A minibinder against archaeal prefoldin subunit beta

The binder covered a helical surface of archaeal prefoldin subunit beta, where a patch of alanine, leucine and isoleucine lay between acidic side chains on one side and a histidine and arginines on the other. All structures and outcomes described here were predicted by a model, and none was measured in an experiment.

Target sequence: MLPNSLLKQPVGAIRISEEASAEEIQSLARELQILRSQIQTISSQNSEYGITVEALSNQDPERPVYRSLGNILLEVDDRQSLESELKDAQDALKEHLSRLVEREESIRKRYEEMVESYERA

Starting binder sequence: MSELEKRIFERLRELGIDLDRVVDEDIFTKNNPKVDYYRVIVFYLLFEPGGEHRNGVVIFYIKKN

Computed backbone of the complex, before any changes:
């Protein structure tokens, strides 16, 4: 049985019972910076996928289309399959971006709360 | 880890992605019952020498059986 031994309440008790330390604040800041960079990159990729899907949809059916696999180019023999693949990729990218944005909002709120708590201690 | 997840990570290694440097990934698997493969889309974040991170995406196929 653990009584309220966590209730050691000297002047620094809030800082001890709260997870607001300078190291944790710096860790959240680094995570936010990485996450914001991810969001910028993924958002740019979403735009490029959209342009690519539209270009493929408008491509002259008589002209060949190539895709890259590793270090080689392979002629696409089924454009509908490629278009489906790209649309699936774009849908997945939008969901991934949504998850990253939600994560950024959550971490940012936690960061702001920790900074405020640390500064008022 | 599921057998499918093991095969996905093996494929990532085969594609040249250094799994020891992957700090985050998000995996999407499309299962069309009319075909004998899964379409897999992986977003990954690599830790690069010098302290930077690099995003990547790959699409590949894994046979169901």
């Amino acid at each position: 049985m653990l009584p309220n031994s966590l209730l050691k309440q000297p002047v620094g008790a809030i800082r001890i019972s709260e997870e607001a330390s300078a190291e944790e604040i710096q860790s959240l800041a680094r995570e936010l910076q990485i996450l914001r960079s991810q969001i910028q990159t993924i958002s740019s990729q979403n735009s490029e996928y959209g342009i690519t899907v539209e270009a493929l949809s408008n491509q002259d059916p008589e002209r060949p289309v190539y895709r890259s696999l590793g270090n080689i180019l392979l002629e696409v023999d089924d454009r509908q399959s490629l278009e489906s693949e790209l649309k699936d990729a774009q849908d997945a990218l939008k969901e991934h971006l949504s998850r990253l944005v939600e994560r950024e909002e959550s971490i940012r709120k936690r960061y702001e709360e920790m900074v405020e708590s640390y500064e008022r201690a | 880890m599921s057998e499918l997840e093991k095969r996905i990570f093996e494929r990532l290694r085969e594609l040249g992605i250094d799994l020891d440097r992957v700090v985050d990934e998000d995996i999407f698997t499309k299962n069309n019952p009319k075909v004998d493969y899964y379409r897999v889309i992986v977003f990954y974040l690599l830790f690069e020498p010098g302290g930077e991170h690099r995003n990547g995406v790959v699409i590949f196929y894994i046979k169901k059986n």

The 65-residue binder met the target with three strands. The first ran along target residues from Asp88 to Arg103, the second crossed the nonpolar patch around Ala92 and Leu93, and the third reached from Ile34 to Glu85. Each design was made from, and compared with, the best one so far, called the working design.

The first design carried Tyr61Arg, on the third strand, where the tyrosine had formed a hydrogen bond with the target's Glu85. The edit was predicted to be beneficial and was kept. The binder shifted on the target, and Arg61 bonded to the target's Ser81 instead. A flexible, positive side chain may have suited this acidic neighbourhood, although the shift made the cause hard to isolate.

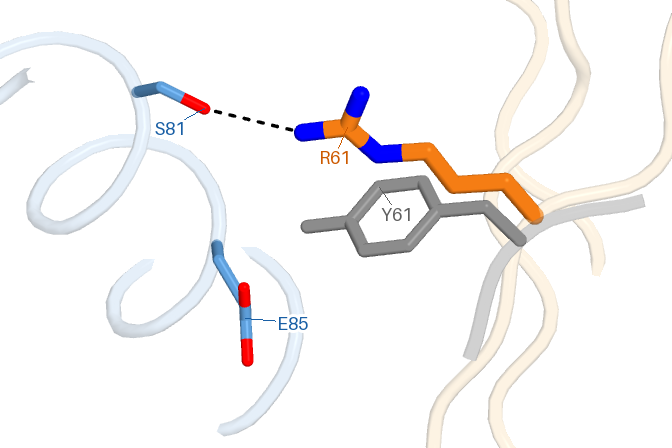
Tyr61Arg is shown near Ser81 and Glu85, with the old side chain in gray, the new one in orange and target residues in blue. These views use one predicted model apiece and draw its polar contacts as dashes; only those that persist from model to model count as bonds in the text.

Val22Ile/Phe28Lys changed a loop valine that had no lasting contact with the target and a first-strand phenylalanine that lay against the target's Ala92, Glu95, His96 and Arg99. This design underperformed badly in silico and was dropped. The model could not place it reliably on the target. Losing the ring was the likelier cause, but the two edits were not separated.

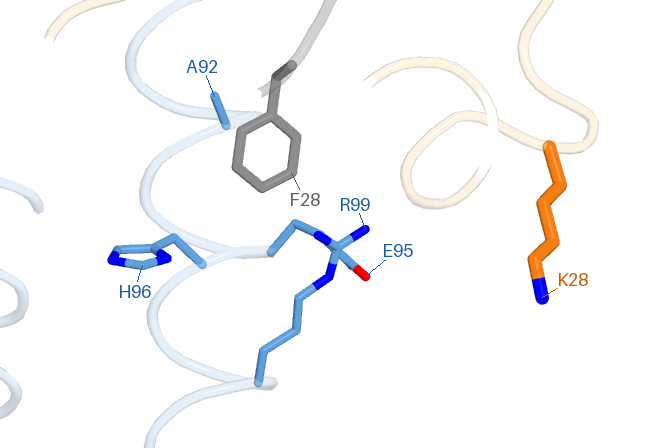
Phe28Lys is overlaid on the earlier pose, beside target residues Ala92, Glu95, His96 and Arg99.

In Pro49Glu/Asn55Thr, the proline sat in a loop with no regular partner on the target, while the third-strand asparagine rested on the target's Gln38 and Thr41. The result was a better predicted binder, and both edits joined the working design. Glu49 made no lasting contact either, Thr55 stayed on Thr41, and the binder's Leu45 now reached the target's Ile34. Threonine favors strands and may have steadied this one, though neither edit could be credited alone.

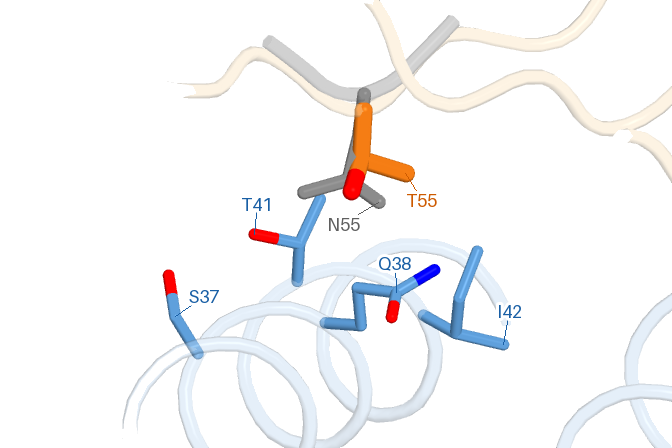
Asn55Thr is shown with target residues Ser37, Gln38, Thr41 and Ile42.

Lys30His replaced a first-strand lysine that leaned on the target's Asp88. The design was predicted to bind far worse and was set aside. His30 still touched Asp88, and the binder's Ile59 gained contact with the target's Glu85, so the contacts did not explain the drop.

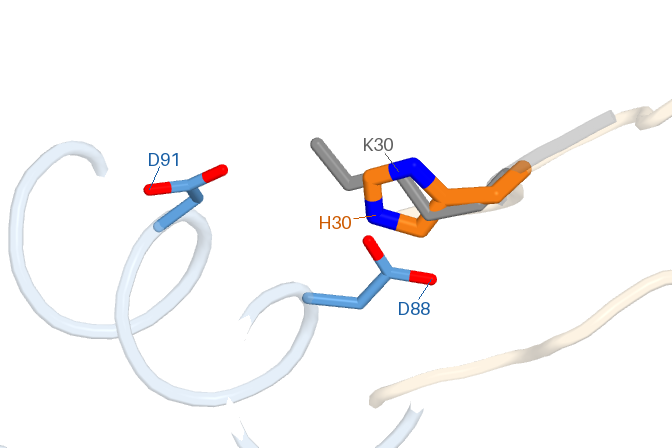
Lys30His is shown beside the target's Asp88 and Asp91.

Phe43Met altered the second strand, where the phenylalanine sat among the target's Ile42, Ala92, Leu93 and His96. This edit was expected to hurt and was not kept. Methionine reached the same residues. Elsewhere, the binder's Ile41, Val57 and Ile59 picked up contacts, while its Asp26 stopped resting against the target's Arg99. A flexible chain probably filled this largely nonpolar site less well than a broad, rigid ring.

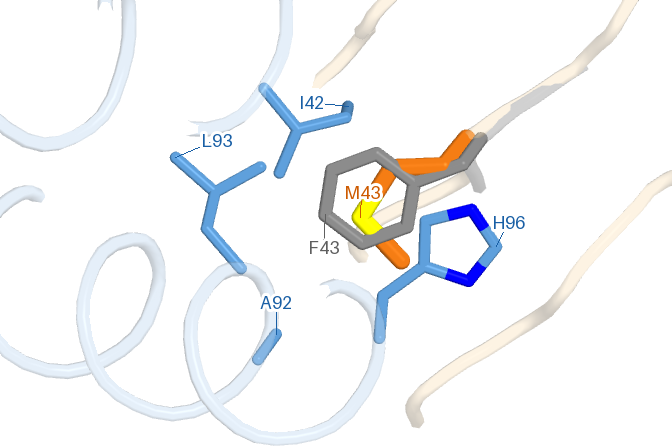
Phe43Met is shown among target residues Ile42, Ala92, Leu93 and His96.

Arg39Leu/Ile41Leu also fell on the second strand. Arg39 had hydrogen-bonded to the target's Ser84, lain along Glu85 and formed a salt bridge with Asp88, while Ile41 had touched the target's Asp88 and Ala92. The pair was predicted to be strongly deleterious and was discarded. No dependable bound arrangement emerged. Leucine cannot supply arginine's polar bonds, and it favors strands less than isoleucine does, so either edit could have contributed.

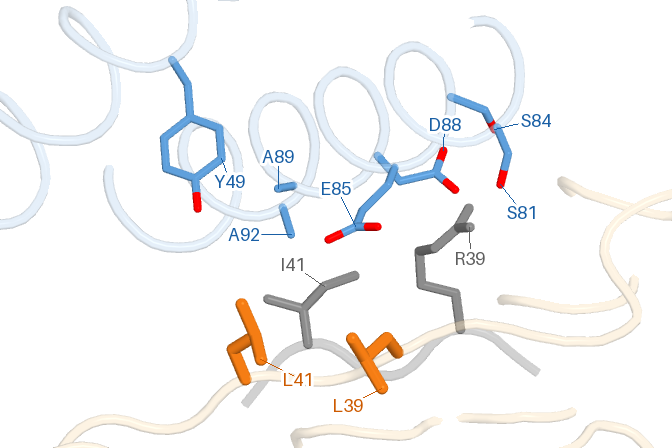
Arg39Leu/Ile41Leu is overlaid on the earlier pose, with target residues including Ser84, Glu85, Asp88 and Ala92.

Phe28Asn/Phe43Lys exchanged both of the rings that lay against the target's Ala92 and His96. It was a far poorer predicted binder, and the working design stood. Its position on the target was left uncertain. Polar side chains presumably could not cover the surface the rings had occupied, though the share of each edit was unknown.

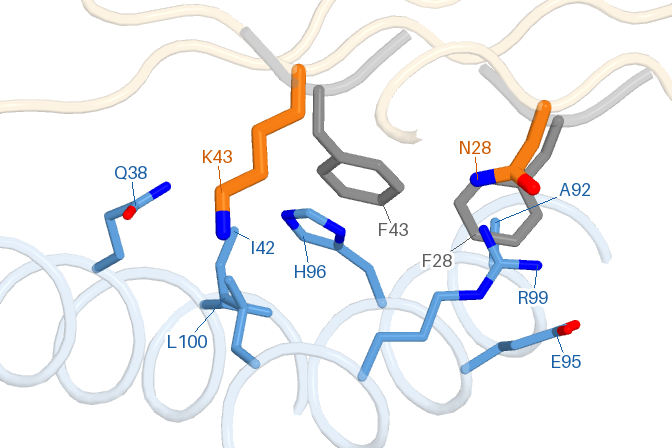
Phe28Asn/Phe43Lys is superimposed on the earlier pose, with target residues including Ile42, Ala92, Glu95, His96 and Arg99.

Phe28Leu changed only the ring that spanned the target's Ala92, Glu95, His96 and Arg99. Predicted binding was much worse, and the edit was dropped. The model found no convincing placement for the binder. Because leucine is also hydrophobic, this suggested that the site needed the size or flat face of phenylalanine, which can lie against a histidine ring and the carbon stems of charged side chains.

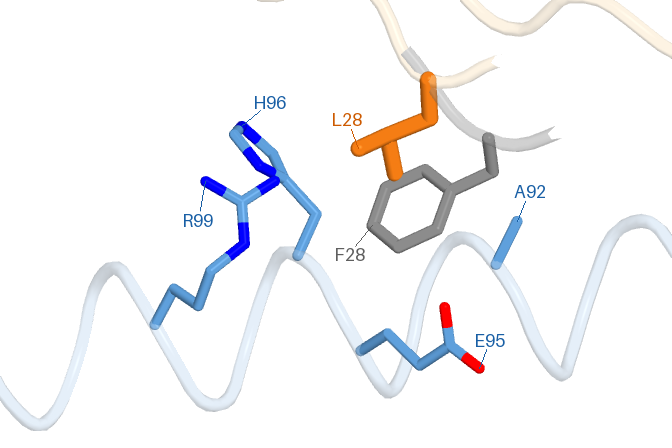
Phe28Leu is shown with the target's Ala92, Glu95, His96 and Arg99.

With Phe43Arg, arginine took the place of the ring that contacted the target's Ile42, Ala92, Leu93 and His96. The design underperformed by a wide margin in silico and was not retained. It had no trustworthy pose from which to read contacts. Burying a charge in this mostly nonpolar site would be costly, which was the likely reason.

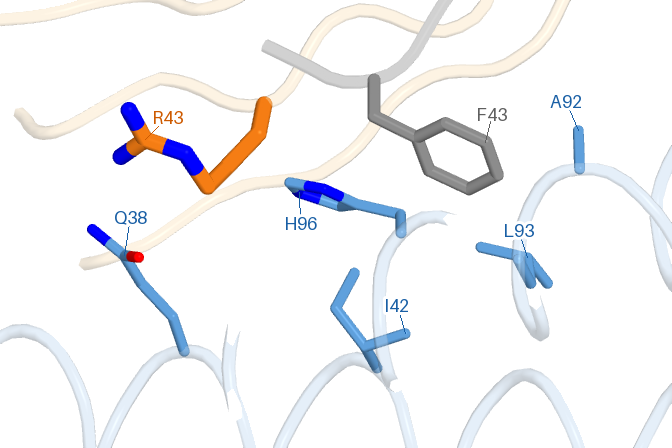
Phe43Arg is shown with target residues Gln38, Ile42, Ala92, Leu93 and His96.

Asp26Asn edited a first-strand aspartate that lay against the target's His96 and Arg99, with a hydrogen bond to the former and a salt bridge to the latter. The edit was expected to hurt greatly and was left out. Asn26 held on to His96 but lost Arg99. The binder's Phe28 also lost Arg99, and its Arg39 no longer bonded to the target's Ser84. Since asparagine is nearly the same size as aspartate, the missing negative charge was the probable cause.

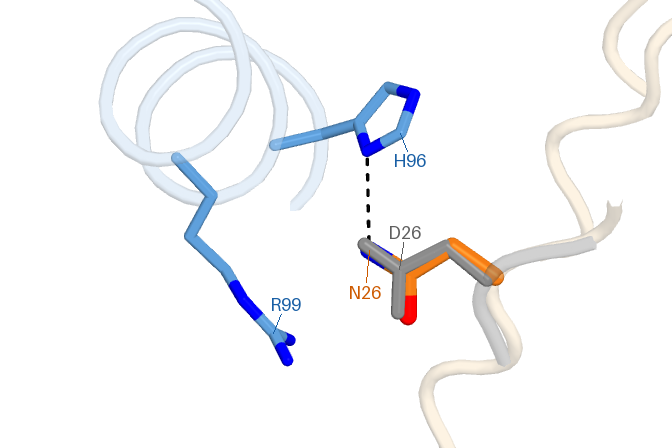
Asp26Asn is shown beside the target's His96 and Arg99.

Asp26Glu/Arg61Lys changed that same partner of His96 and Arg99, together with the arginine bonded to the target's Ser81. The combination was predicted to be neutral, so the working design stayed as it was. Glu26 preserved the hydrogen bond and salt bridge, Lys61 only grazed Ser81, and the binder's Phe28 lost touch with Arg99. Keeping both charges seemed to make the changes of shape tolerable, although opposing effects could have cancelled.

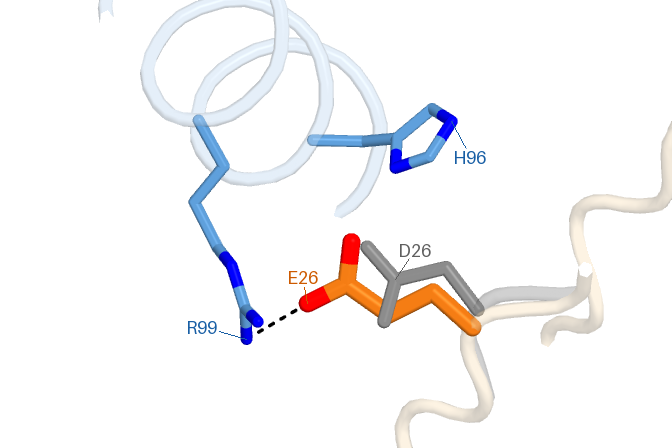
Asp26Glu is shown with target residues His96 and Arg99.

Tyr37His/Phe43Ser involved a second-strand tyrosine that just brushed the target's Ser81 and the phenylalanine seated among Ile42, Ala92, Leu93 and His96. This was a much poorer predicted binder and was rejected. The pose moved, leaving His37 in faint contact with the target's Asp88, and Ser43 with Gln38, Ile42 and His96. The binder's Lys30 left Asp88 for Ala92 and a salt bridge with Glu95, while its Asp24 lost a salt bridge to the target's Arg103. Serine was probably too small to hold the binder in register, though the edit at 37 may have contributed.

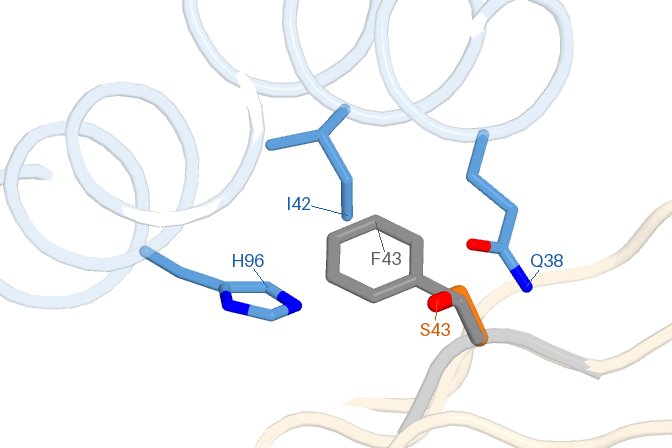
Phe43Ser is shown near the target's Gln38, Ile42 and His96, with the old binder overlaid on the new pose.

Lys30Ile returned to the lysine resting on the target's Asp88. It was predicted to be highly deleterious, and lysine stayed. The model could not settle on a bound pose. A short, branched, nonpolar side chain may have been a poor neighbour for the aspartate, but there were no contacts to confirm this.

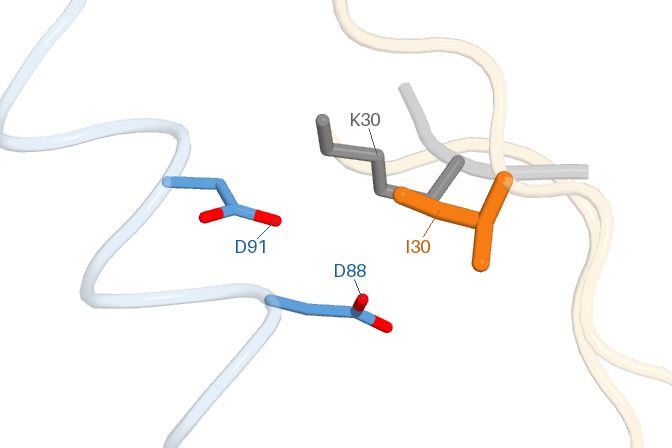
Lys30Ile is overlaid on the earlier pose, near the target's Asp88 and Asp91.

Asp26Gln put an amide in place of the carboxylate that engaged the target's His96 and Arg99. The design was predicted to bind much worse and was abandoned. Gln26 touched His96 and hydrogen-bonded to Arg99, but the salt bridge was gone, as was the bond from the binder's Arg39 to the target's Ser84. With both amides faring badly and glutamate tolerated in a paired edit, charge appeared to matter more than length here.

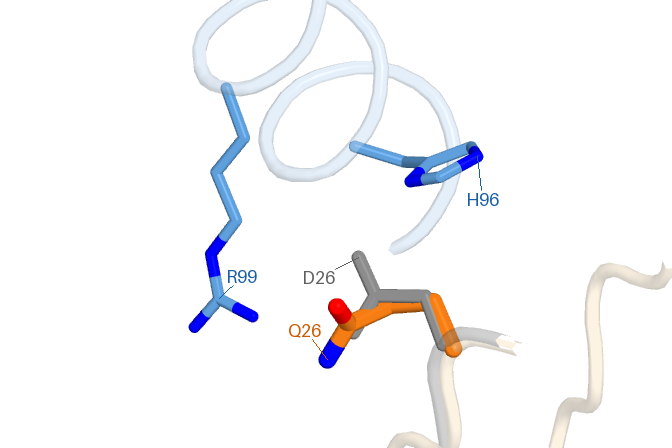
Asp26Gln is shown next to the target's His96 and Arg99.

Val57Met changed a third-strand valine that made only glancing contact with the target's Gln45. It outperformed the working design in silico and was carried forward. Met57 lay against the target's Tyr49 and Leu93. The longer side chain seemed to reach nonpolar surface that valine could not, extending the patch covered by the binder's Phe43.

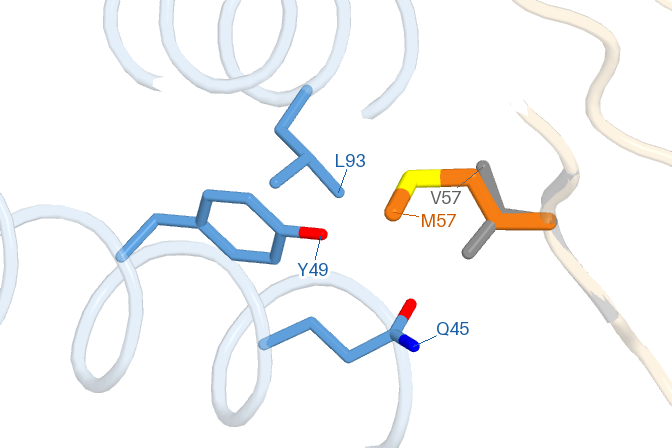
Val57Met is shown with target residues Gln45, Tyr49 and Leu93.

Lys30Phe, made with Met57 in place, substituted a ring for the lysine beside the target's Asp88. Predicted binding was about the same, and the edit was not adopted. Phe30 touched the target's Asp88, Asp91 and Ala92, and the binder's Ile41 gained the target's Ala89. A positive charge was thus apparently not essential at position 30. Broader packing may have compensated for its loss in a way that histidine and isoleucine did not, though those were tried before Val57Met.

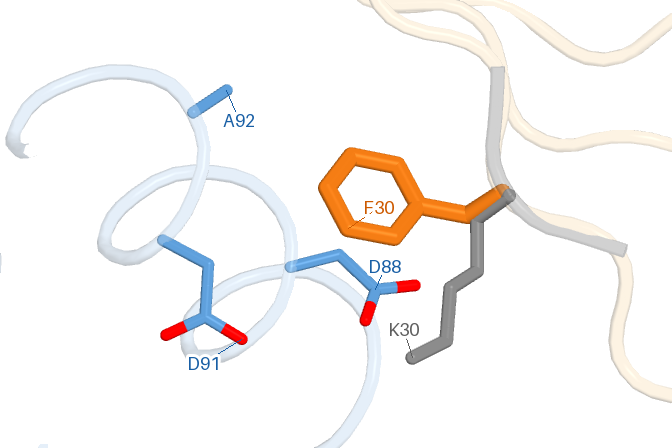
Lys30Phe is shown with the target's Asp88, Asp91 and Ala92.

The best design overall carried Pro49Glu/Asn55Thr/Val57Met/Tyr61Arg. It was a far better predicted binder than the start, and its interface was modelled with confidence.

Final binder sequence: MSELEKRIFERLRELGIDLDRVVDEDIFTKNNPKVDYYRVIVFYLLFEEGGEHRTGMVIFRIKKN

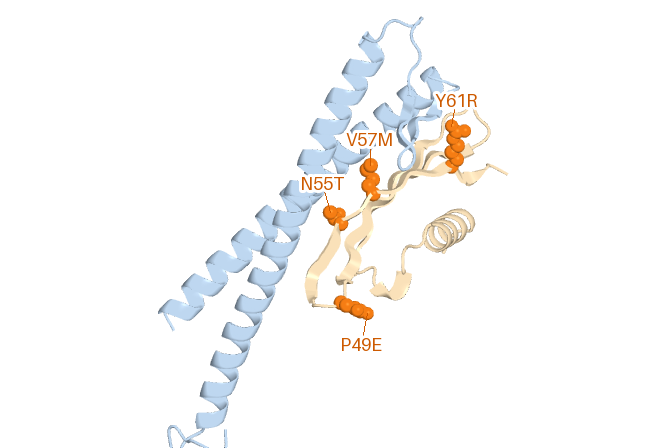
The whole final complex is shown with the target in pale blue, the binder in pale orange and the side chains that differ from the start as orange spheres.

Against this target, the predictions favored a nonpolar centre built on phenylalanines at binder positions 28 and 43, covering the surface around the target's Ala92 and His96, with methionine at 57 reaching Tyr49 and Leu93. They also favored a negative side chain at 26, facing the target's His96 and Arg99, and arginine at 61 near Ser81, where lysine was tolerated in a paired edit. Binder residues Arg39 and Ile41, by the target's Asp88, were supported only as a pair, as were Glu49 and Thr55. Asp24, Leu45 and His53 of the binder also contacted the target but were never varied.

The predictions argued against replacing either central ring, even with leucine at 28 or methionine at 43, and every design with a polar or charged residue at those sites fared far worse. They likewise disfavored neutral amides at 26, and histidine or isoleucine at 30, where lysine and phenylalanine served about equally well.